# Editing a minibinder against a single-stranded DNA-binding protein

The target is single-stranded DNA-binding protein from *Priestia aryabhattai*.

Target sequence: MAIITVCGNVGNAEFRYSPNGHPVLTVSIADKRWNFKDEKEETYWIRAVWFGERAEKLANSIPKAKVISVTGKEAYKIYEGKIDRSIDPLDHTILQFKANDDTSPRNDTNQQQEESYPPPSDKDIPFL

Starting binder: GKHPLRIHILYVRLKKDLNFVEAYKEMVRIGNRYLEKYPEKYKDADILIIMAIQPKGTRFAMEITLGRENGKPKIVDAVIRQLPN

Predicted starting complex, target first:
């Protein structure tokens, strides 16, 4: 069993429920490495996958991360000549959050009165 | 050479900024309402894509895989992804 730590930028984040109803959070992490021979930076992607209650809880925080450190069990598969790298997380640390492009100090008073799940309006669901 | 997929794309504007799990649930609910409201439009559809934008400009894409139950379209899988800006 190989335990690794990968630190890098968060790429794509996807969330679904499996056929059995279990939450699944999948996040890609950019494993950037310096290639001394070619004197250039190379990026190797790794998928971190969380399952169950932990995945549902973390779906509200990890996708907001810009930089994350994940420690866990390394795995890979070779499919059609490609390496599919994954990590089964044991622990993680969000090192940096994405920049907040909303102006939280100036506009929070006007928007906090609405519920999180409003019904769709005519503008939100086109009638085609 | 593959069989053609019938893909429908739905664009929606969400009224409030939702987190990832909340957005998943809301977009599934929207998908189900469209399947019920327009059964003829979706009776032969294979994929429904919902593109959503929130008030703060965050964009989500949900890819819904459709199956059939008693001749009616039914959601059999849904994956939400946050789009880059």
């Amino acid at each position: 069993m190989a335990i690794i730590t990968v630190c890098g930028n968060v790429g794509n984040a996807e969330f679904r429920y499996s056929p059995n109803g279990h939450p699944v959070l999948t996040v890609s992490i950019a494993d950037k490495r310096w290639n001394f021979k070619d004197e250039k930076e190379e990026t190797y992607w790794i998928r971190a996958v969380w399952f169950g209650e932990r995945a549902e809880k973390l779906a509200n925080s990890i996708p907001k991360a810009k930089v994350i450190s994940v420690t866990g069990k390394e795995a890979y598969k070779i499919y059609e000549g490609k390496i599919d790298r994954s990590i089964d997380p044991l622990d993680h640390t969000i090192l940096q959050f994405k920049a907040n492009d909303d102006t939280s100090p100036r506009n929070d008073t006007n928007q906090q009165q609405e519920e999180s799940y409003p019904p769709p309006s005519d503008k939100d669901i086109p009638f085609l | 050479g593959k069989h053609p997929l019938r893909i429908h794309i739905l664009y929606v504007r969400l009224k409030k900024d939702l987190n990832f799990v909340e957005a998943y649930k809301e977009m599934v609910r929207i998908g189900n309402r469209y399947l019920e409201k327009y059964p003829e439009k979706y009776k032969d559809a294979d994929i429904l894509i919902i593109m959503a934008i929130q008030p703060k400009g965050t964009r989500f894409a949900m890819e819904i895989t459709l199956g059939r139950e008693n001749g009616k379209p039914k959601i059999v899988d849904a994956v939400i992804r946050q789009l880059p800006n």

Every structure and change in binding here is a computed prediction, not a measurement.

## Trial 1: Phe20Leu

Is Phe20Leu predicted to improve binding, or is it a liability?

Result: It improves predicted binding, so this variant becomes the parent sequence, the best design so far.

In the binder's first helix, Phe20 touches target Ala13, Glu14, Phe15, Ala59 and Pro63. Leucine keeps only Phe15 as the binder shifts. A smaller hydrophobic side chain may let the helix settle more comfortably.

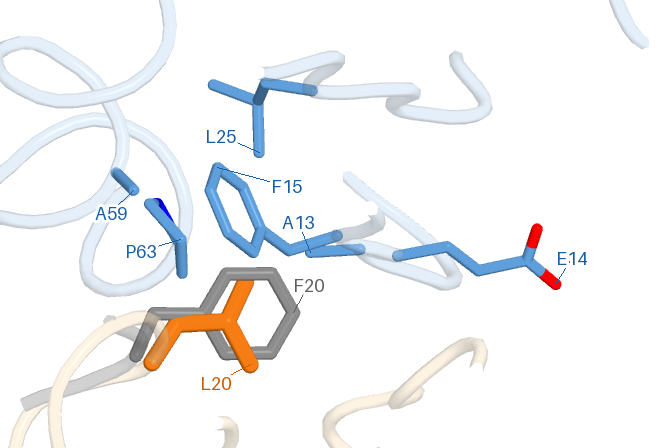
Phe20Leu, with the old binder overlaid on the new pose: old side chain gray, new orange, and target Ala13, Glu14, Phe15, Leu25, Ala59 and Pro63 blue. Here and below, any dashes link polar atoms that lie close in one sampled model; only those that persist from model to model count as bonds in the text.

## Trial 2: Asn19Thr

True or false: Asn19Thr boosts predicted affinity?

Result: True, computed affinity goes up, and the edit stays.

Both side chains at this loop position touch and hydrogen-bond to target Asn60. The binder moves, however, and its Gln82 gains a hydrogen bond to the backbone of target Pro63, so the benefit may be indirect.

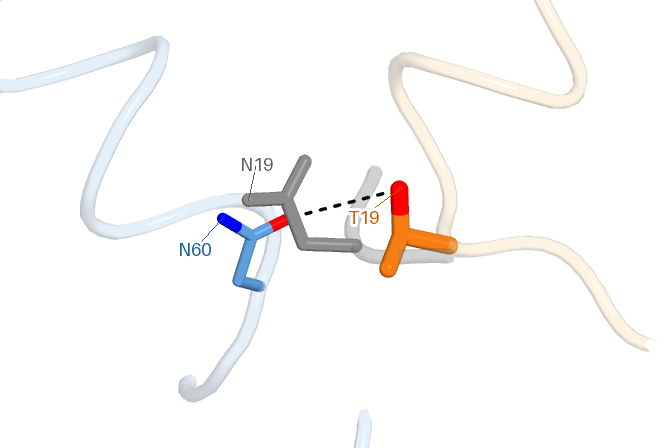
Asn19Thr beside target Asn60.

## Trial 3: Arg81Met

Does the Arg81Met variant gain or lose modelled affinity compared with the parent sequence?

Result: It loses a great deal of modelled affinity and is dropped.

On the binder's fourth strand, Arg81 lies against target Asn12, Glu14 and Phe127, forming a salt bridge with Glu14. With methionine, the binder cannot be reliably placed, suggesting that this site needs a polar tip.

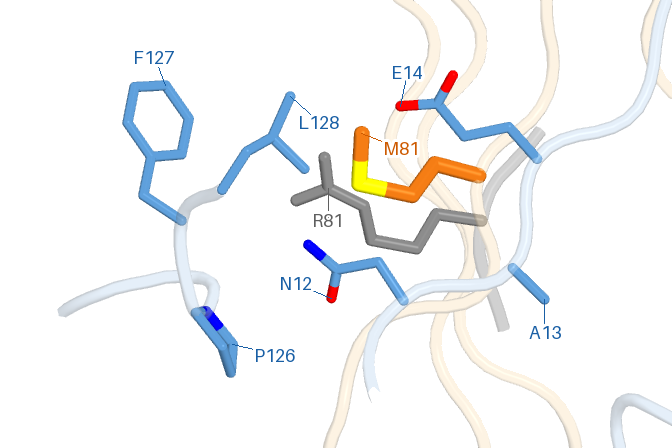
Arg81Met with target Asn12, Ala13, Glu14, Pro126, Phe127 and Leu128.

## Trial 4: Val21Ala

Would you expect Val21Ala to make the binder stick better?

Result: No, predicted binding is far worse, so valine stays.

From the first helix, binder Val21 rests on target Phe15 and Glu56. The alanine variant has no convincing bound arrangement, probably because a lone methyl group covers too little of that surface.

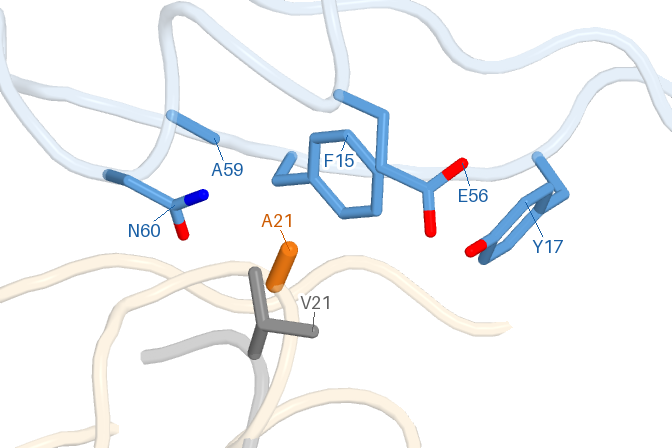
Val21Ala with target Phe15, Tyr17, Glu56, Ala59 and Asn60.

## Trial 5: Val21Arg

Should Val21Arg be considered a predicted downgrade from the parent sequence?

Result: Yes, a downgrade in computed binding, and it is discarded.

Arginine keeps valine's partners, reaches target Ala59 and forms a salt bridge with target Glu56. The pose changes, and binder Leu20 picks up target Glu14. These gains don't explain the loss, though partly burying a charge may be costly.

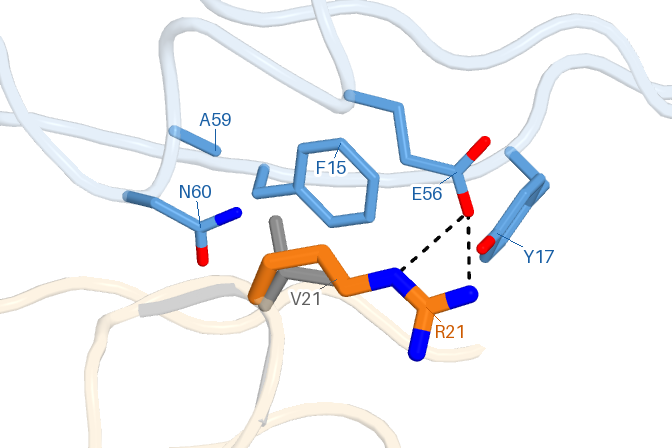
Val21Arg, old binder overlaid on the new pose, with target Phe15, Tyr17, Glu56, Ala59 and Asn60.

## Trial 6: Ile30Gln

Which direction does predicted affinity move with Ile30Gln?

Result: Downward, so the parent sequence stands.

Ile30, in the binder's first helix, leans on target Glu114. Glutamine finds no lasting partner, although the binder repositions and its Gln82 meets target Pro63. Isoleucine may be the better match for the carbon stem of that glutamate.

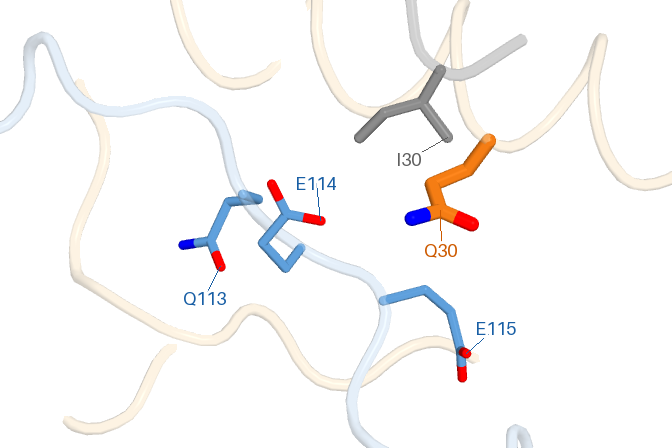
Ile30Gln near target Gln113, Glu114 and Glu115.

## Trial 7: Lys56Glu

Does Lys56Glu improve modelled binding, or is it a liability?

Result: It improves modelled binding and is carried forward.

Lys56, in a binder loop, forms a salt bridge with target Asp101. Glutamate gives that up and only grazes target Asn100 in an altered pose. The contacts offer no clear reason for the gain.

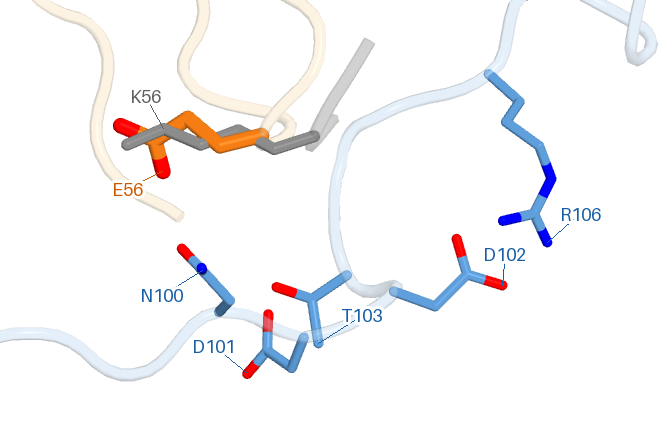
Lys56Glu with target Asn100, Asp101, Asp102, Thr103 and Arg106.

## Trial 8: Val21Tyr

True or false: Val21Tyr raises computed affinity?

Result: True, predicted affinity rises, and tyrosine joins the parent sequence.

Tyrosine retains target Phe15 and Glu56 and extends to Ala59 and Asn60. Its ring plausibly fills this site without the charge that arginine brings. Elsewhere, binder Tyr11 meets target Tyr117, while target Glu14 trades contact with binder Val79 for Leu20.

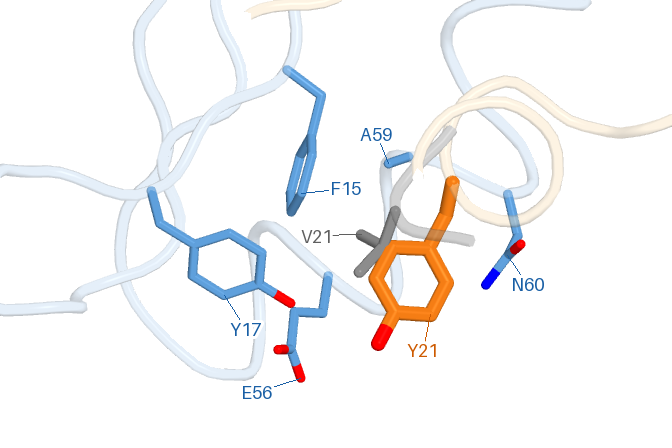
Val21Tyr with target Phe15, Tyr17, Glu56, Ala59 and Asn60.

## Trial 9: Val12Leu and Gln82Arg

Does the variant with Val12Leu and Gln82Arg gain or lose predicted affinity?

Result: It loses predicted affinity heavily, and neither edit is kept.

On the binder's first strand, residue 12 switches from target Gln113 to Glu114 and Ser116. On the fourth, Arg82 preserves hydrogen bonds to the target backbone at Ala13 and Pro63 and adds Gly11, but stops packing against Pro63 and sits near target Lys98. Repulsion between positive charges could contribute, though neither edit can be blamed individually.

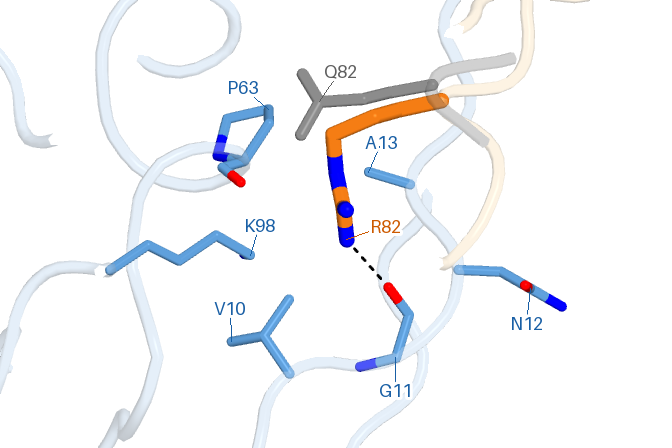
Gln82Arg with target Val10, Gly11, Asn12, Ala13, Pro63 and Lys98.

## Trial 10: Glu63Lys and Leu83Lys

In your view, do Glu63Lys and Leu83Lys together strengthen predicted binding?

Result: Yes, computed binding improves, and both are adopted.

Binder residue 63, on the third strand, touches target Phe127 either way. Loop residue 83 exchanges contact with target Pro126 for a salt bridge to Asp124. Both edits add positive charge, which may suit the target's acidic tail, but their contributions cannot be separated.

Binder Lys15 also gains a backbone hydrogen bond with target Gln113, and binder Ile53 meets target Tyr117, while binder Glu26 approaches the like charge of target Glu114.

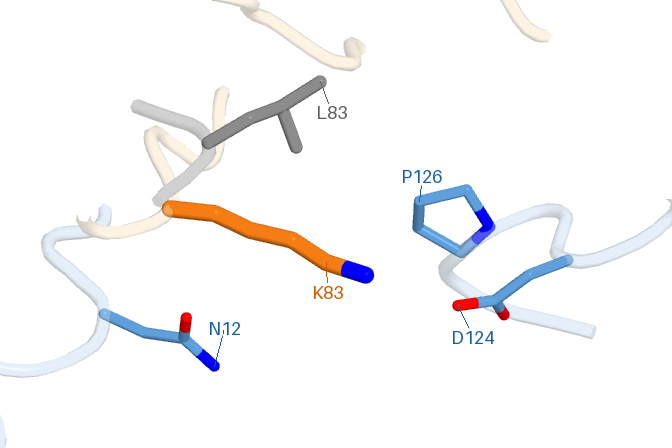
Leu83Lys with target Asn12, Asp124 and Pro126.

## Trial 11: Val79Met

Is Val79Met a downgrade in modelled binding?

Result: No, essentially a lateral move, and valine remains.

Either residue on the binder's fourth strand contacts target Glu14, Arg16 and Phe127, so extra length seems to offer little. A new contact between binder Ile49 and target Phe127 brings no evident benefit.

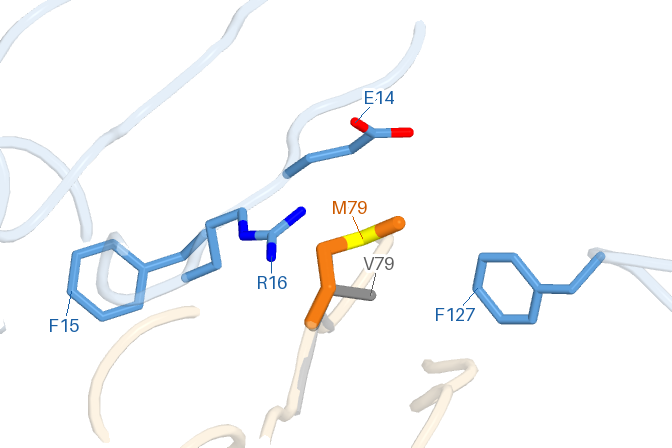
Val79Met with target Glu14, Phe15, Arg16 and Phe127.

## Trial 12: Glu56Ala

Which way does computed affinity move with the binder edit Glu56Ala?

Result: Nowhere much; it stays put, and glutamate is retained.

Glutamate brushes target Asn100, and alanine brushes Asp101. Binder residues 11 to 13 lose backbone hydrogen bonds to target Tyr117 and Glu115 and contact with Glu114, without apparent cost. Since alanine does about as well, the earlier gain here probably reflects removing lysine more than adding negative charge.

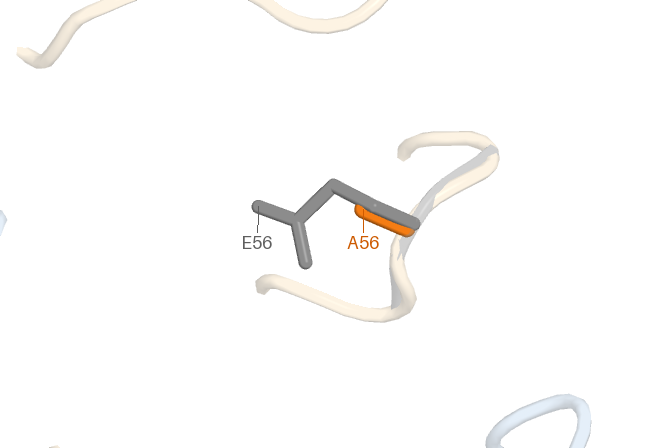
Glu56Ala, old binder overlaid on the new pose, with no target residue near enough to draw.

## Trial 13: Glu22Gln

Is Glu22Gln expected to improve binding, or is it a liability?

Result: Neither; it's predicted to be neutral and is not kept.

Glu22, in the binder's first helix, skims target Asn60 and Arg106, and glutamine skims only Asn60. The charge appears dispensable. Binder Tyr11 again loses its backbone hydrogen bond to target Tyr117.

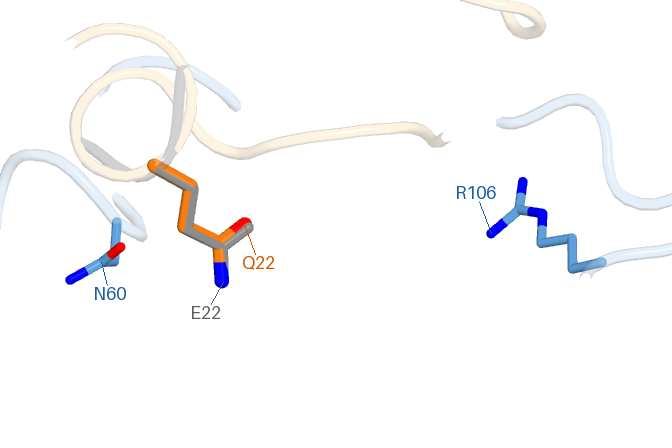
Glu22Gln near target Asn60 and Arg106.

## Trial 14: Glu22Tyr

True or false: Glu22Tyr boosts modelled affinity?

Result: False; modelled affinity stays roughly level, leaving the parent sequence unchanged.

Tyrosine lies against target Asn60 and Asn107, making fuller contact than glutamate. Binder Lys15 gains target Gln112, and binder Leu20 trades target Glu14 for Ala59. Binder Tyr21 swaps packing against target Ala59 and Asn60 for a backbone hydrogen bond to Asn60. The gains and losses may cancel.

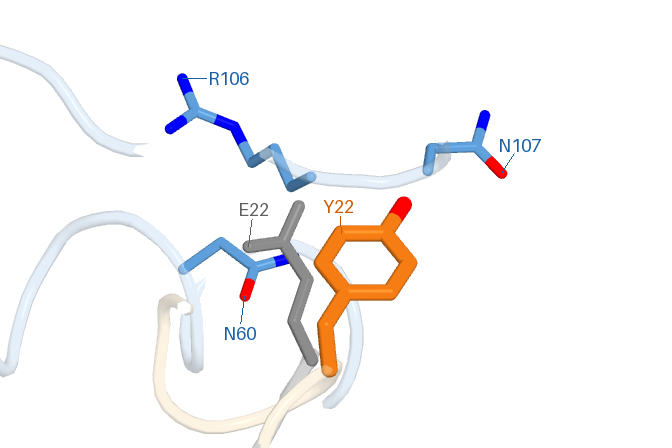
Glu22Tyr near target Asn60, Arg106 and Asn107.

## Trial 15: Tyr21Val and Arg81Gln

Does the binder gain or lose computed affinity with Tyr21Val and Arg81Gln?

Result: It loses computed affinity, and both edits are dropped.

Binder Val21 gives up target Ala59 and Asn60. Binder Gln81 keeps arginine's neighbours, but a hydrogen bond replaces the salt bridge to target Glu14. Binder Leu20 gains target Ala59, while the first strand loses links to target Glu114, Glu115 and Tyr117. Undoing the helpful Val21Tyr edit could account for the decline, so glutamine's effect is unresolved.

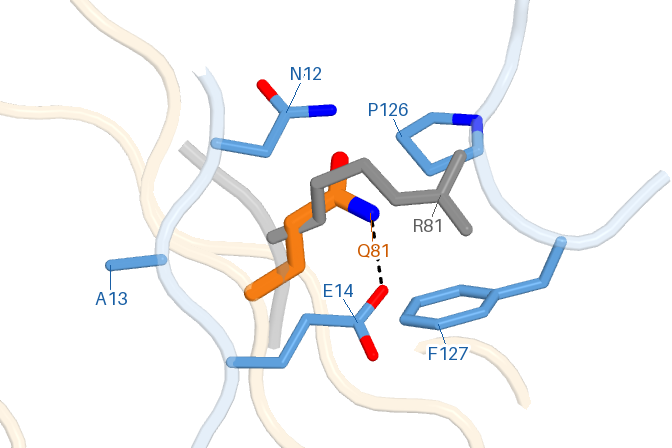
Arg81Gln with target Asn12, Ala13, Glu14, Pro126 and Phe127.

## Trial 16: Leu20Met

What do you think: is Leu20Met predicted to make the binder stick better?

Result: No, predicted binding stays roughly where it is, and leucine remains.

By now, binder Leu20 nestles against target Ala13, Glu14, Phe15 and Pro63, with a backbone hydrogen bond to Ala59. Methionine reproduces all of this, as befits a hydrophobic side chain of similar size.

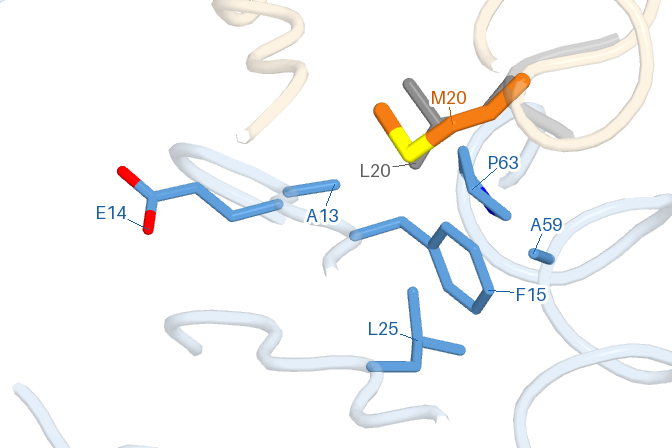
Leu20Met with target Ala13, Glu14, Phe15, Leu25, Ala59 and Pro63.

## Trial 17: Leu20Asn

Should we count Leu20Asn as a predicted downgrade?

Result: Yes, a large downgrade in modelled binding, and it is rejected.

Where leucine fits the patch around target Phe15 and Pro63, asparagine yields no dependable model of the complex. The two are similar in shape, so the likely problem is burying a polar amide against a greasy surface.

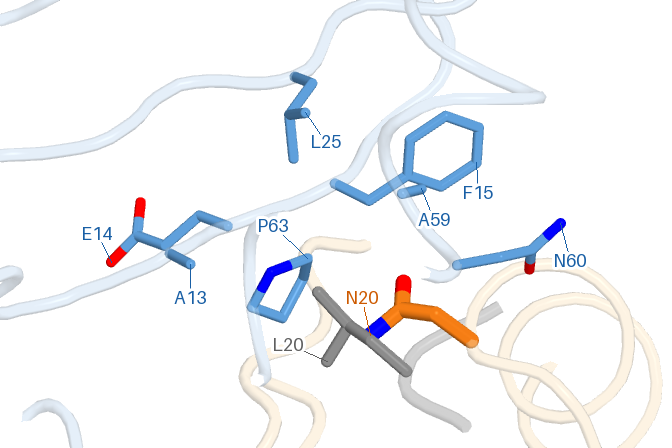
Leu20Asn with target Ala13, Glu14, Phe15, Leu25, Ala59, Asn60 and Pro63.

## Trial 18: Ile53Leu

Where does predicted affinity go with Ile53Leu?

Result: Essentially nowhere, so isoleucine stays.

Ile53, on the binder's second strand, touches target Tyr117. Leucine makes no persistent contact, and binder Tyr11 loses its backbone hydrogen bond to the same tyrosine. Neither interaction seems essential.

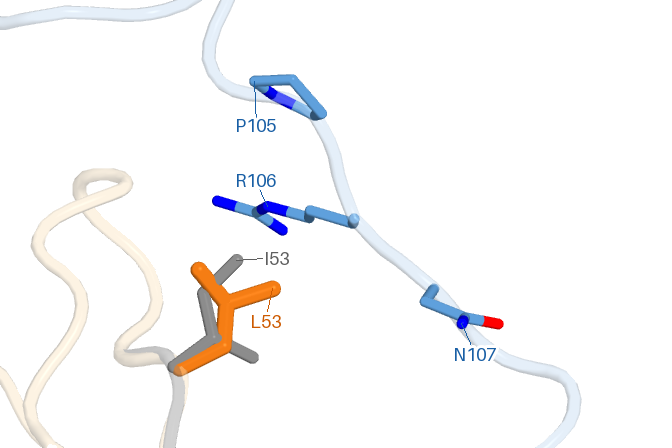
Ile53Leu, old binder overlaid on the new pose, with target Pro105, Arg106 and Asn107.

## Trial 19: Ile7Glu

Does Ile7Glu improve computed binding, or is it a liability?

Result: Neither; the prediction is neutral, and the edit is left out.

Ile7, on the binder's first strand, meets target Leu128, whereas glutamate has no regular partner. The strand also loses packing against target Ile125, Tyr117 and Glu114, while binder Tyr34 gains target Ser116. Contacts along this part of the target's tail appear negotiable.

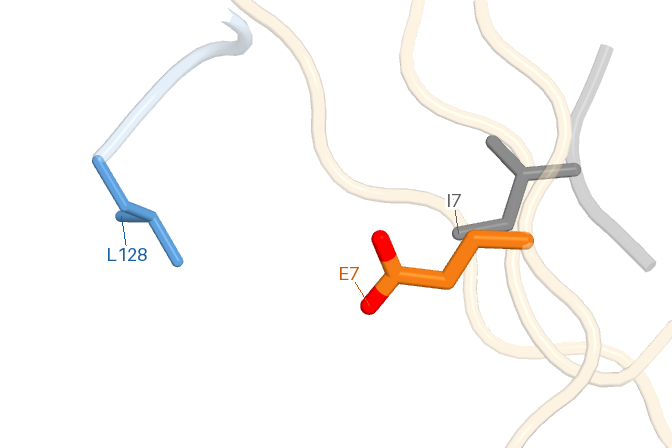
Ile7Glu beside target Leu128.

## The design with Asn19Thr, Phe20Leu, Val21Tyr, Lys56Glu, Glu63Lys and Leu83Lys

The best design overall comes from trial 10. It is predicted to bind far better than the starting binder, and its interface is modelled with confidence.

Final binder: GKHPLRIHILYVRLKKDLTLYEAYKEMVRIGNRYLEKYPEKYKDADILIIMAIQPEGTRFAMKITLGRENGKPKIVDAVIRQKPN

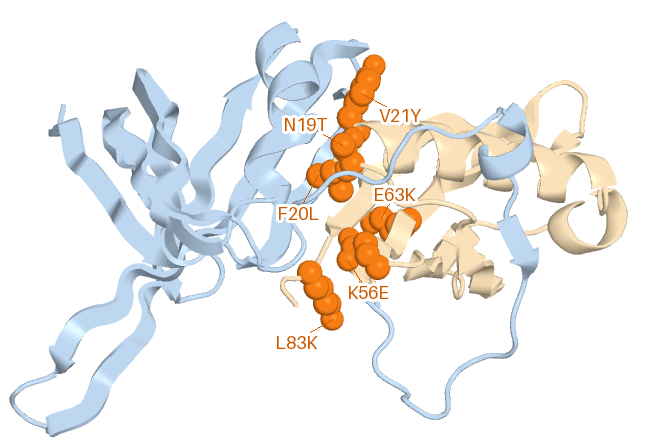
The final complex, with the target pale blue, the binder pale orange and side chains that differ from the start as orange spheres.

## What this target wants from a binder

The predictions favor a hydrophobic core around target Phe15, supplied by binder positions 20 and 21 alongside Tyr24. Position 20 prefers leucine or methionine; phenylalanine does less well and asparagine far worse. Position 21 prefers a large, uncharged side chain, with tyrosine ahead of valine, and arginine and alanine best avoided. Next door, threonine beats asparagine at 19.

The binder's fourth strand pairs with the target backbone at Ala13 and Phe15. Here the predictions favor keeping binder Arg81 opposite target Glu14, and disfavor both methionine at 81 and Gln82Arg combined with Val12Leu. They also favor hydrophobic isoleucine over glutamine at binder position 30, lysines at 63 and 83 as a pair, and glutamate or alanine over lysine at 56.

Binder positions 7, 22, 53 and 79 tolerate the edits tried. Extra contacts alone are a poor guide, since even a new salt bridge can accompany weaker predicted binding.